Researcher: How does a small helical binder grip a sheet whose exposed face mixes aromatic and aliphatic side chains with charged ones? That is the problem at this site on a head-tail adaptor protein from Actinomycetes.

The target is: MMFYGESVVVRTAGTVTDPYSGQAVPSWDATPIERTVDNVLVADGGSTEPQQDARNSVDSDFDLIFQAGSVPPSAQDRVVVRGLVCEVAGRPFLWRWPGSGDDAGTVVKVKIREG

The starting minibinder, of 63 residues, is: SNEELRQFEFDDDDVELARQMLEHYFPDEAAEIDRMSKEELIEMIVEHNLAELLLMILKMKRQ

Predicted structure:
């Protein structure tokens, strides 16, 4: 049973017709597809940067912990956190329970888009 | 905090979660991380400012 965390809104780009190809392509000018995810743990972000050679060093404004059973954002989604529109930074960390290998949750680092 | 992480009672599963986290963020060092002791993993977590994130995950696991 879970009463922790905050609700966030995951936005996925809508589509528009590309006038040159006639195909549907993602566009943030179209109305985004929104879904609310409850019980997300929200922490202040940070940087892994003290490691000089880390290509996956990621700065974030918030670190979001999505619990197992919820659907975390993809790397191309935006997330509204505390009324602030954020973009996903880096690769989401999908972690597993040791031994069983079952999904244990996902850490998503985000940066505020409008700051 | 770093001090809270150093005082945390790690079981074998906690050590493997720390290893997963480090291998995710530093994949080019995965072979070295695979060989690290608990103490070495903790020091790398501290070095890279991951202590609070790891603590949140470890505390979630124990609830």
């Amino acid at each position: 049973m879970m009463f922790y965390g905050e609700s966030v809104v995951v936005r996925t780009a809508g589509t528009v017709t590309d006038p040159y190809s006639g195909q549907a392509v993602p566009s943030w000018d179209a109305t985004p597809i929104e879904r609310t995810v409850d019980n997300v743990l929200v922490a202040d972000g940070g940087s892994t940067e003290p490691q000089q050679d880390a290509r996956n060093s990621v700065d974030s404004d918030f670190d979001l912990i999505f619990q197992a059973g919820s659907v975390p954002p993809s790397a191309q989604d935006r997330v509204v956190v505390r009324g602030l529109v954020c973009e996903v930074a880096g690769r989401p960390f999908l972690w597993r329970w040791p031994g069983s290998g079952d999904d244990a949750g996902t850490v998503v680092k985000v940066k505020i888009r409008e700051g | 905090s770093n001090e809270e992480l150093r005082q945390f009672e790690f079981d074998d599963d906690d050590v493997e979660l720390a290893r997963q986290m480090l291998e995710h963020y530093f994949p080019d060092e995965a072979a070295e991380i695979d060989r690290m002791s608990k103490e070495e993993l903790i020091e790398m977590i501290v070095e890279h400012n991951l202590a609070e994130l790891l603590l949140m995950i470890l505390k979630m696991k124990r609830q």

Modeller: None of these binders has been made or assayed, so structures and outcomes alike are computed predictions. Every replacement is in the binder, and each mutant is compared with the running best, initially the starting design.

Researcher: What does Y25Q+M60V do? Y25, on binder helix 2, lies against target F93 and K109, while M60, on helix 5, meets target L41 and I65.

Modeller: It brings a large predicted loss. No reliable binding arrangement emerges. Both replacements remove nonpolar surface, a plausible cause, but their effects cannot be separated.

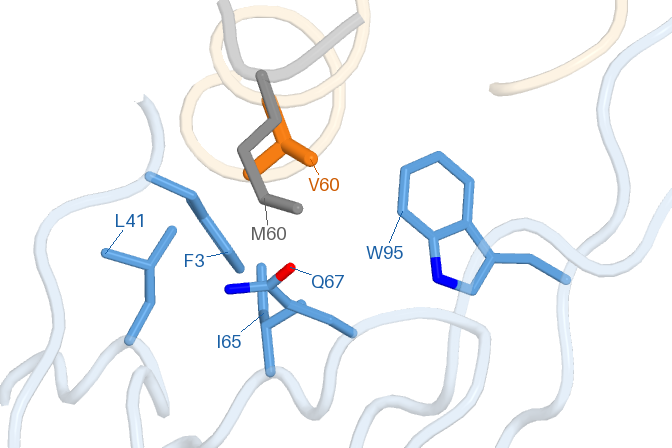
M60V is shown near target L41, I65 and W95, with the old side chain gray, the new one orange and target residues blue. In every panel, a dashed line is a polar contact in that particular model; only those that persist from model to model count as bonds in the text.

Researcher: And F26Q+E47K? F26, in a binder loop, grazes target T48, and E47, on helix 4, just reaches target P50 and Q51.

Modeller: The prediction is essentially unchanged, so the starting design stays. Q26 brushes target N56 and K47 brushes target P50, probably too lightly to matter.

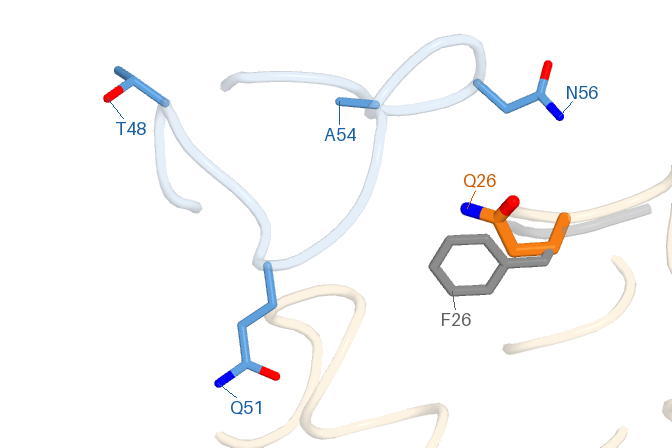
F26Q is shown with target T48, Q51, A54 and N56.

Researcher: In L50W+M56I, both on helix 5, the old leucine rests on target T48 and the methionine on target L41, A43 and I65. What follows?

Modeller: A tie, and neither is kept. W50 skims target D63 and K109, while I56 holds target L41 and I65. The binder shifts, gaining a backbone hydrogen bond to target W95 but losing bonds to target R91 and S47, changes that may cancel.

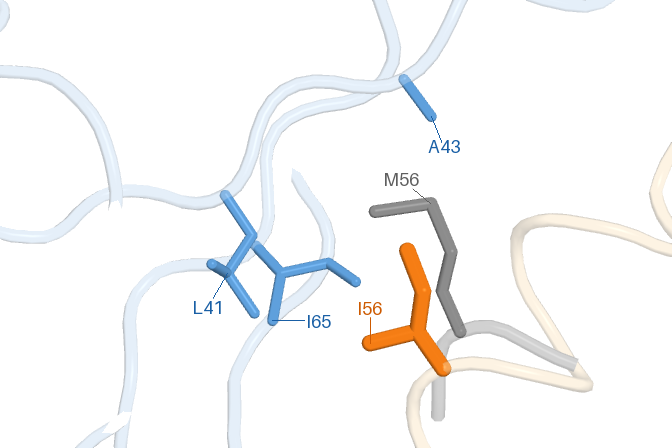
M56I is shown with target L41, A43 and I65.

Researcher: What about Y25R+L50F, changing the tyrosine on target F93 and K109 and the leucine on target T48?

Modeller: That mutant is far inferior by the score, and it cannot be placed with confidence. Arginine would trade an aromatic ring for a positive charge near target K109, which may be unfavorable, though L50F could contribute.

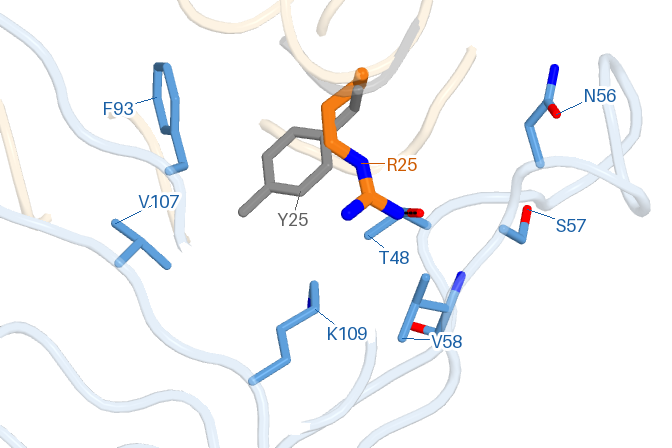
Y25R is shown with target V58, F93, V107 and K109.

Researcher: I57L only moves a branch in a helix 5 side chain that touches target W95. Does it register?

Modeller: Yes, as a predicted gain, and this becomes the running best. L57 reaches target I65 and V107 as well as W95. The binder resettles, bringing its Y25 and L50 against target V58. Leucine branches farther from the backbone, which probably fits this nonpolar patch better.

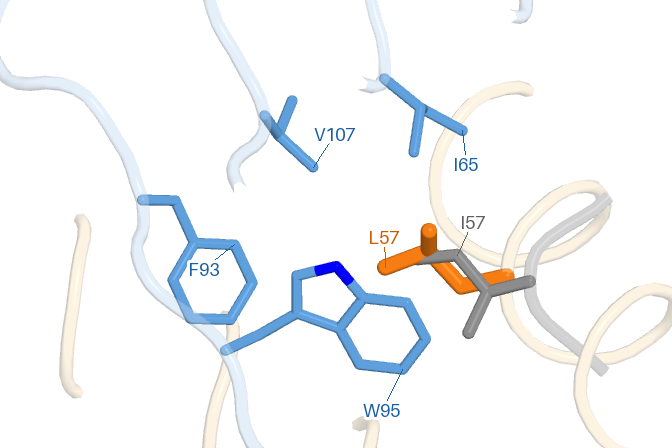
I57L is shown with target I65, F93, W95 and V107.

Researcher: How does H24E+K61Y fare? Binder H24 hydrogen-bonds with target R91 and the backbone of P92, and leans on R91 and F93. Binder K61 lies on target W97.

Modeller: The predicted loss is large. The binder moves, E24 keeps only target F93, and Y61 stays on target W97. Losing the histidine's hydrogen bonds seems the likelier cause, and glutamate forms no compensating salt bridge with target R91.

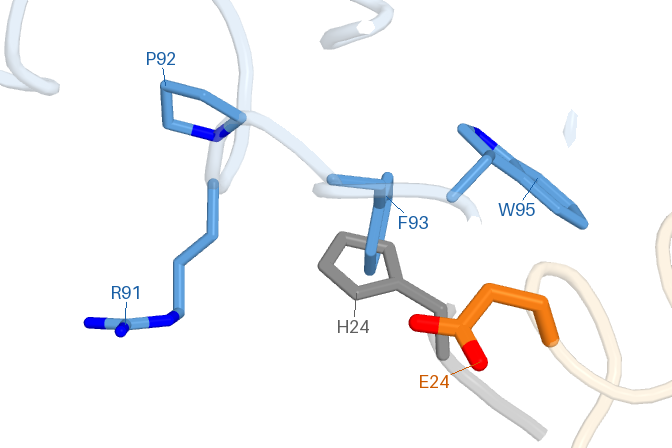
H24E is shown with target R91, P92, F93 and W95.

Researcher: Then E52K+K61Y? On helix 5, E52 lightly touches target D44, and K61 again starts on target W97.

Modeller: This one is superior by the score, and both replacements join I57L in the running best. Y61 spans target W97 and P98, while K52 sits at the edge of target A43 and D44. A ring suits tryptophan and proline, and lysine removes a like charge near aspartate, so either could help. The result also points to H24E as the previous mutant's problem.

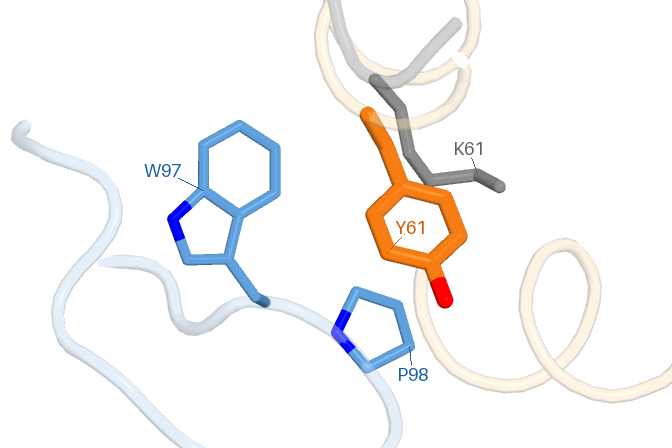
K61Y is shown with target W97 and P98.

Researcher: E47Q+Y61H alters that tyrosine on target W97 and P98, plus a glutamate with no consistent partner. What happens?

Modeller: Neither gain nor loss is predicted, so E47 and Y61 remain. H61 covers the same target pair and Q47 stays free, suggesting that another flat ring can serve at position 61.

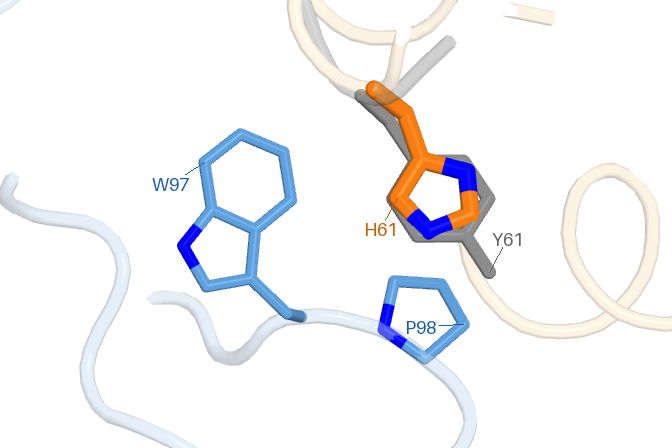
Y61H is shown with target W97 and P98.

Researcher: And E47P+M56Y? E47 still lacks a steady contact, and M56 covers target L41, A43 and I65.

Modeller: It is inferior by the score. Y56 keeps those neighbors and P47 finds none, but binder L57 loses target I65. The bulky ring may crowd the patch, or proline may disturb helix 4.

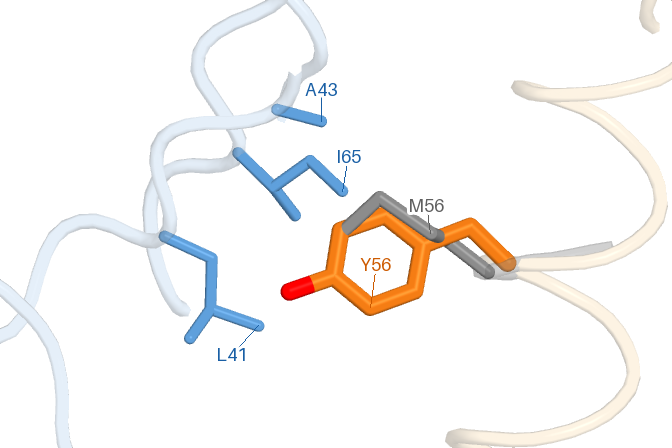
M56Y is shown with target L41, A43 and I65.

Researcher: What of N49R+M60E? Binder loop residue N49 hydrogen-bonds to the backbone of target G46, and M60 sits against target L41 and I65.

Modeller: A loss is predicted. R49 has no lasting contact, and E60 only skirts target L41 and W97. A carboxylate is probably a poor match for that greasy surface, although the loop replacement may share the blame.

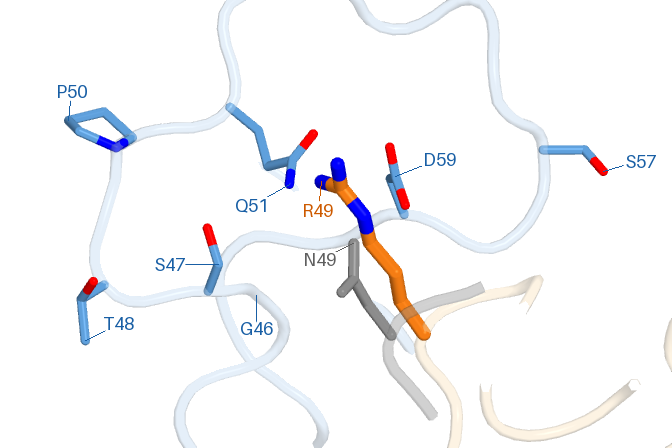
N49R is shown with target G46, S47, S57 and D59.

Researcher: In L17I+H48Q, the helix 2 leucine contacts target W95 and the helix 4 histidine grazes target N56 and V58. Any difference?

Modeller: It comes out level with the running best and is not kept. I17 touches target W95 and P98, and Q48 just reaches target V58. Binder Q20 loses target W95, so small packing changes may offset one another.

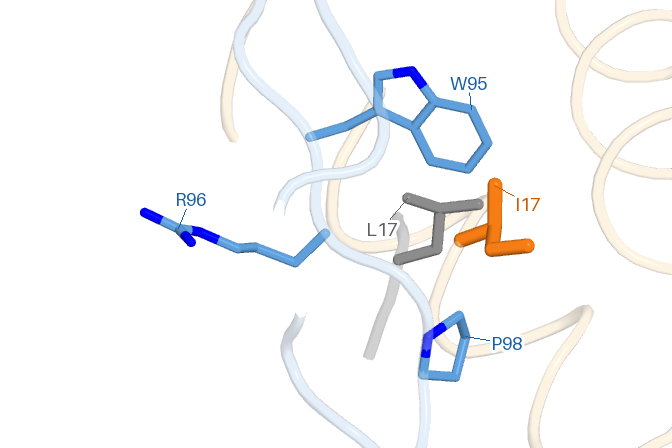
L17I is shown with target W95, R96 and P98.

Researcher: How about Y25Q+M56A? Y25 now lies among target V58, F93 and K109, with M56 on target L41, A43 and I65.

Modeller: A large predicted loss follows, with no dependable placement on the target. Stripping nonpolar surface from both helices may leave too little to anchor them.

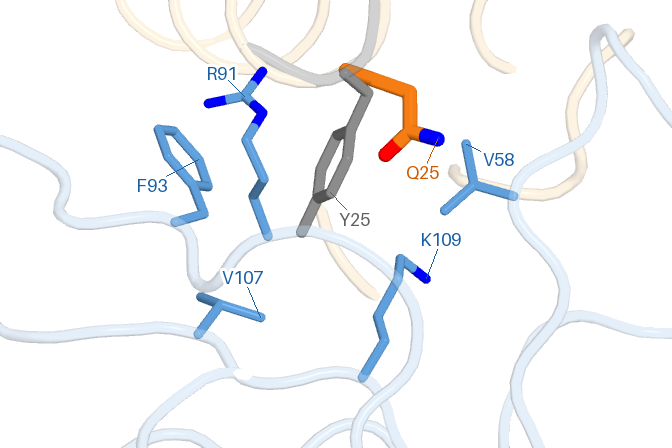
Y25Q is laid onto the earlier design's pose, near target V58, F93 and K109.

Researcher: And E47S+L57E? E47 has no regular partner, while L57 nestles against target I65, W95 and V107.

Modeller: By the score it is far inferior, and no convincing complex forms. Burying a charge in that hydrophobic patch is the likely cost, since position 47 has tolerated lysine and glutamine, though L57E is not isolated.

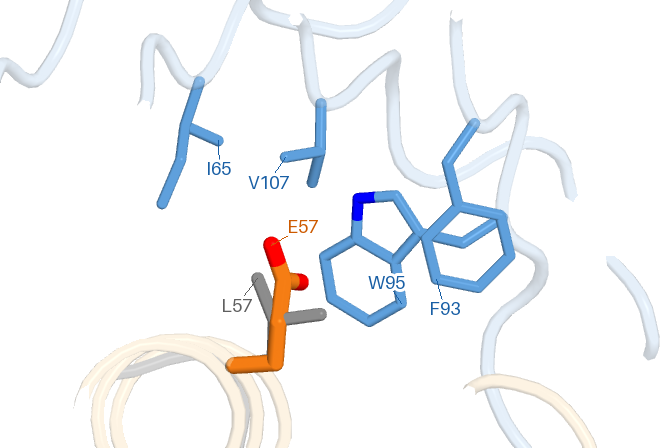
L57E is laid onto the earlier design's pose, near target I65, W95 and V107.

Researcher: What does Y25E do alone, in place of the ring against target V58, F93 and K109?

Modeller: It produces a large predicted loss. E25 only brushes target R91 and K109. Its neighbors suffer too: binder Q20 loses packing against target R96, and binder H24 its hydrogen bond to target P92. The ring appears to seat this stretch of helix 2, consistent with the glutamine and arginine mutants.

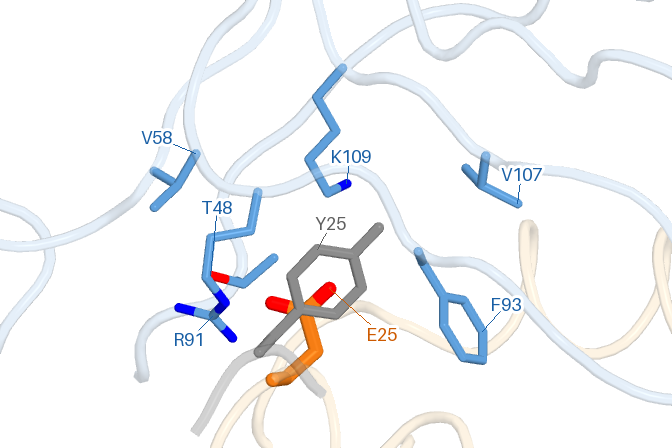
Y25E is shown with target V58, R91, F93 and K109.

Researcher: Y25F takes just the hydroxyl from that tyrosine on target V58, F93 and K109. How does it compare?

Modeller: It is inferior by the score, though less so than Y25E. F25 keeps the same partners, while binder N49 loses packing against target G46. The hydroxyl seems to add something, but the contacts do not show what.

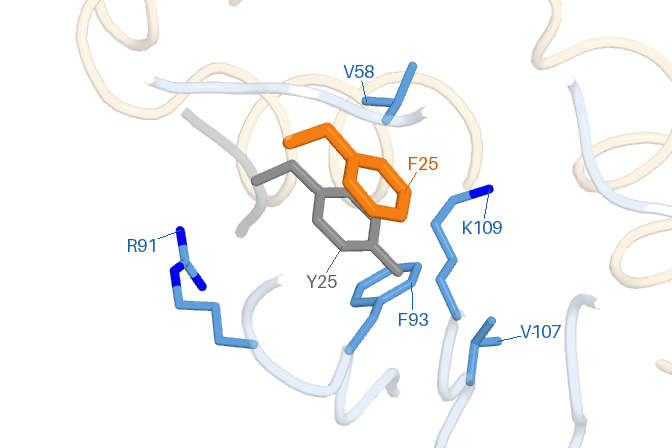
Y25F is shown with target V58, F93 and K109.

Researcher: What about M56I+M60L? Both methionines touch target L41 and I65, and M56 also meets target A43.

Modeller: The pair gives a predicted gain and is carried into the running best. I56 rests on target I65 and L60 on target L41. Contacts shrink, so they do not explain the gain, but less flexible side chains may cost less to immobilize. Neither replacement earns the credit alone.

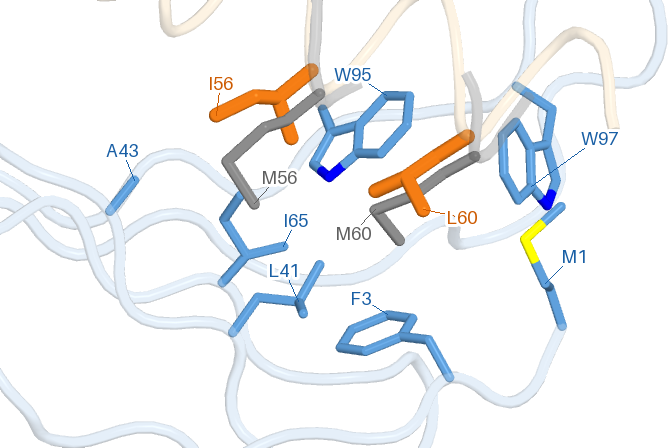
M56I+M60L is shown with target L41, A43, I65 and W95.

Researcher: Binder N49 now hydrogen-bonds to target S57. What comes of N49G?

Modeller: No appreciable change is predicted, and asparagine stays. G49 merely skims target G46 and S47, so that hydrogen bond appears dispensable.

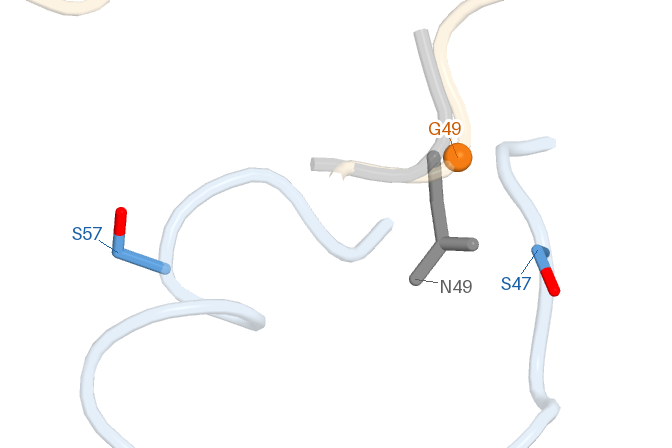
N49G is shown with target S47 and S57.

Researcher: And D14S, at a helix 2 position with no persistent target contact?

Modeller: The score is about even, and the running best stands. S14 also has no steady partner, which probably explains the indifference.

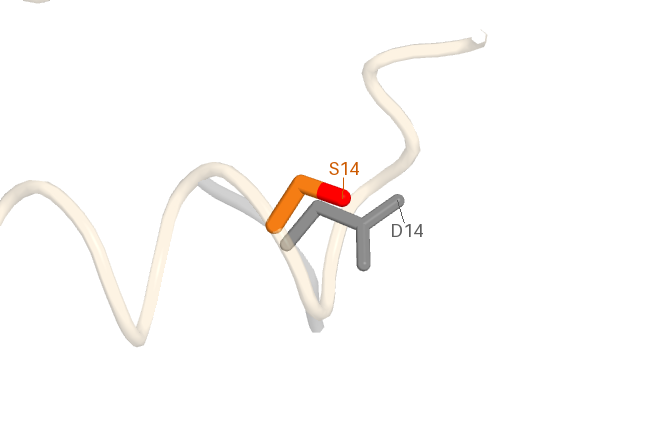
D14S is shown with no target residue close enough to be drawn.

Researcher: Which design is best overall?

Modeller: The one carrying E52K+M56I+L57's I57L replacement along with M60L+K61Y, all on helix 5. It shows a large predicted gain over the start, with a confidently modelled interface.

Its sequence is: SNEELRQFEFDDDDVELARQMLEHYFPDEAAEIDRMSKEELIEMIVEHNLAKLLLILLKLYRQ

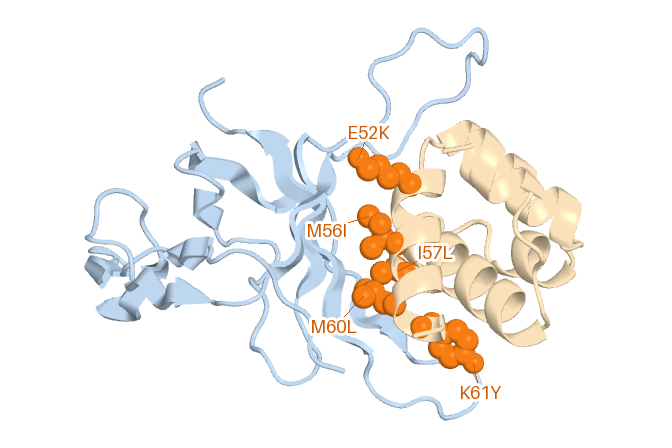
The whole final complex is shown with the target pale blue, the binder pale orange and the side chains that differ from the start as orange spheres.

Researcher: So what does this target want from a binder?

Modeller: The predictions favor two helices laid across its sheet. On binder helix 2, they favor tyrosine at 25 against target V58, F93 and K109, and histidine at 24 hydrogen-bonding to target R91 and P92. Binder Q20 bonds to the backbone of target R96, while binder L17 and M21 cover target W95 and F93.

On helix 5, they favor medium-sized aliphatic side chains: leucine at 57 on target W95 and V107, leucine at 53 on target V107, and isoleucine at 56 with leucine at 60 on target I65 and L41. Flanking these are a ring at 61 over target W97 and P98, and lysine at 52, which forms a salt bridge with target D44 in the final model.

They disfavor replacing binder Y25, especially with a polar or charged side chain. Paired replacements also argue, less directly, against glutamate at 24, 57 or 60, and against combining proline at 47 with tyrosine at 56. Binder positions 14, 26, 48 and 49 look more forgiving, each accepting a replacement with little predicted effect.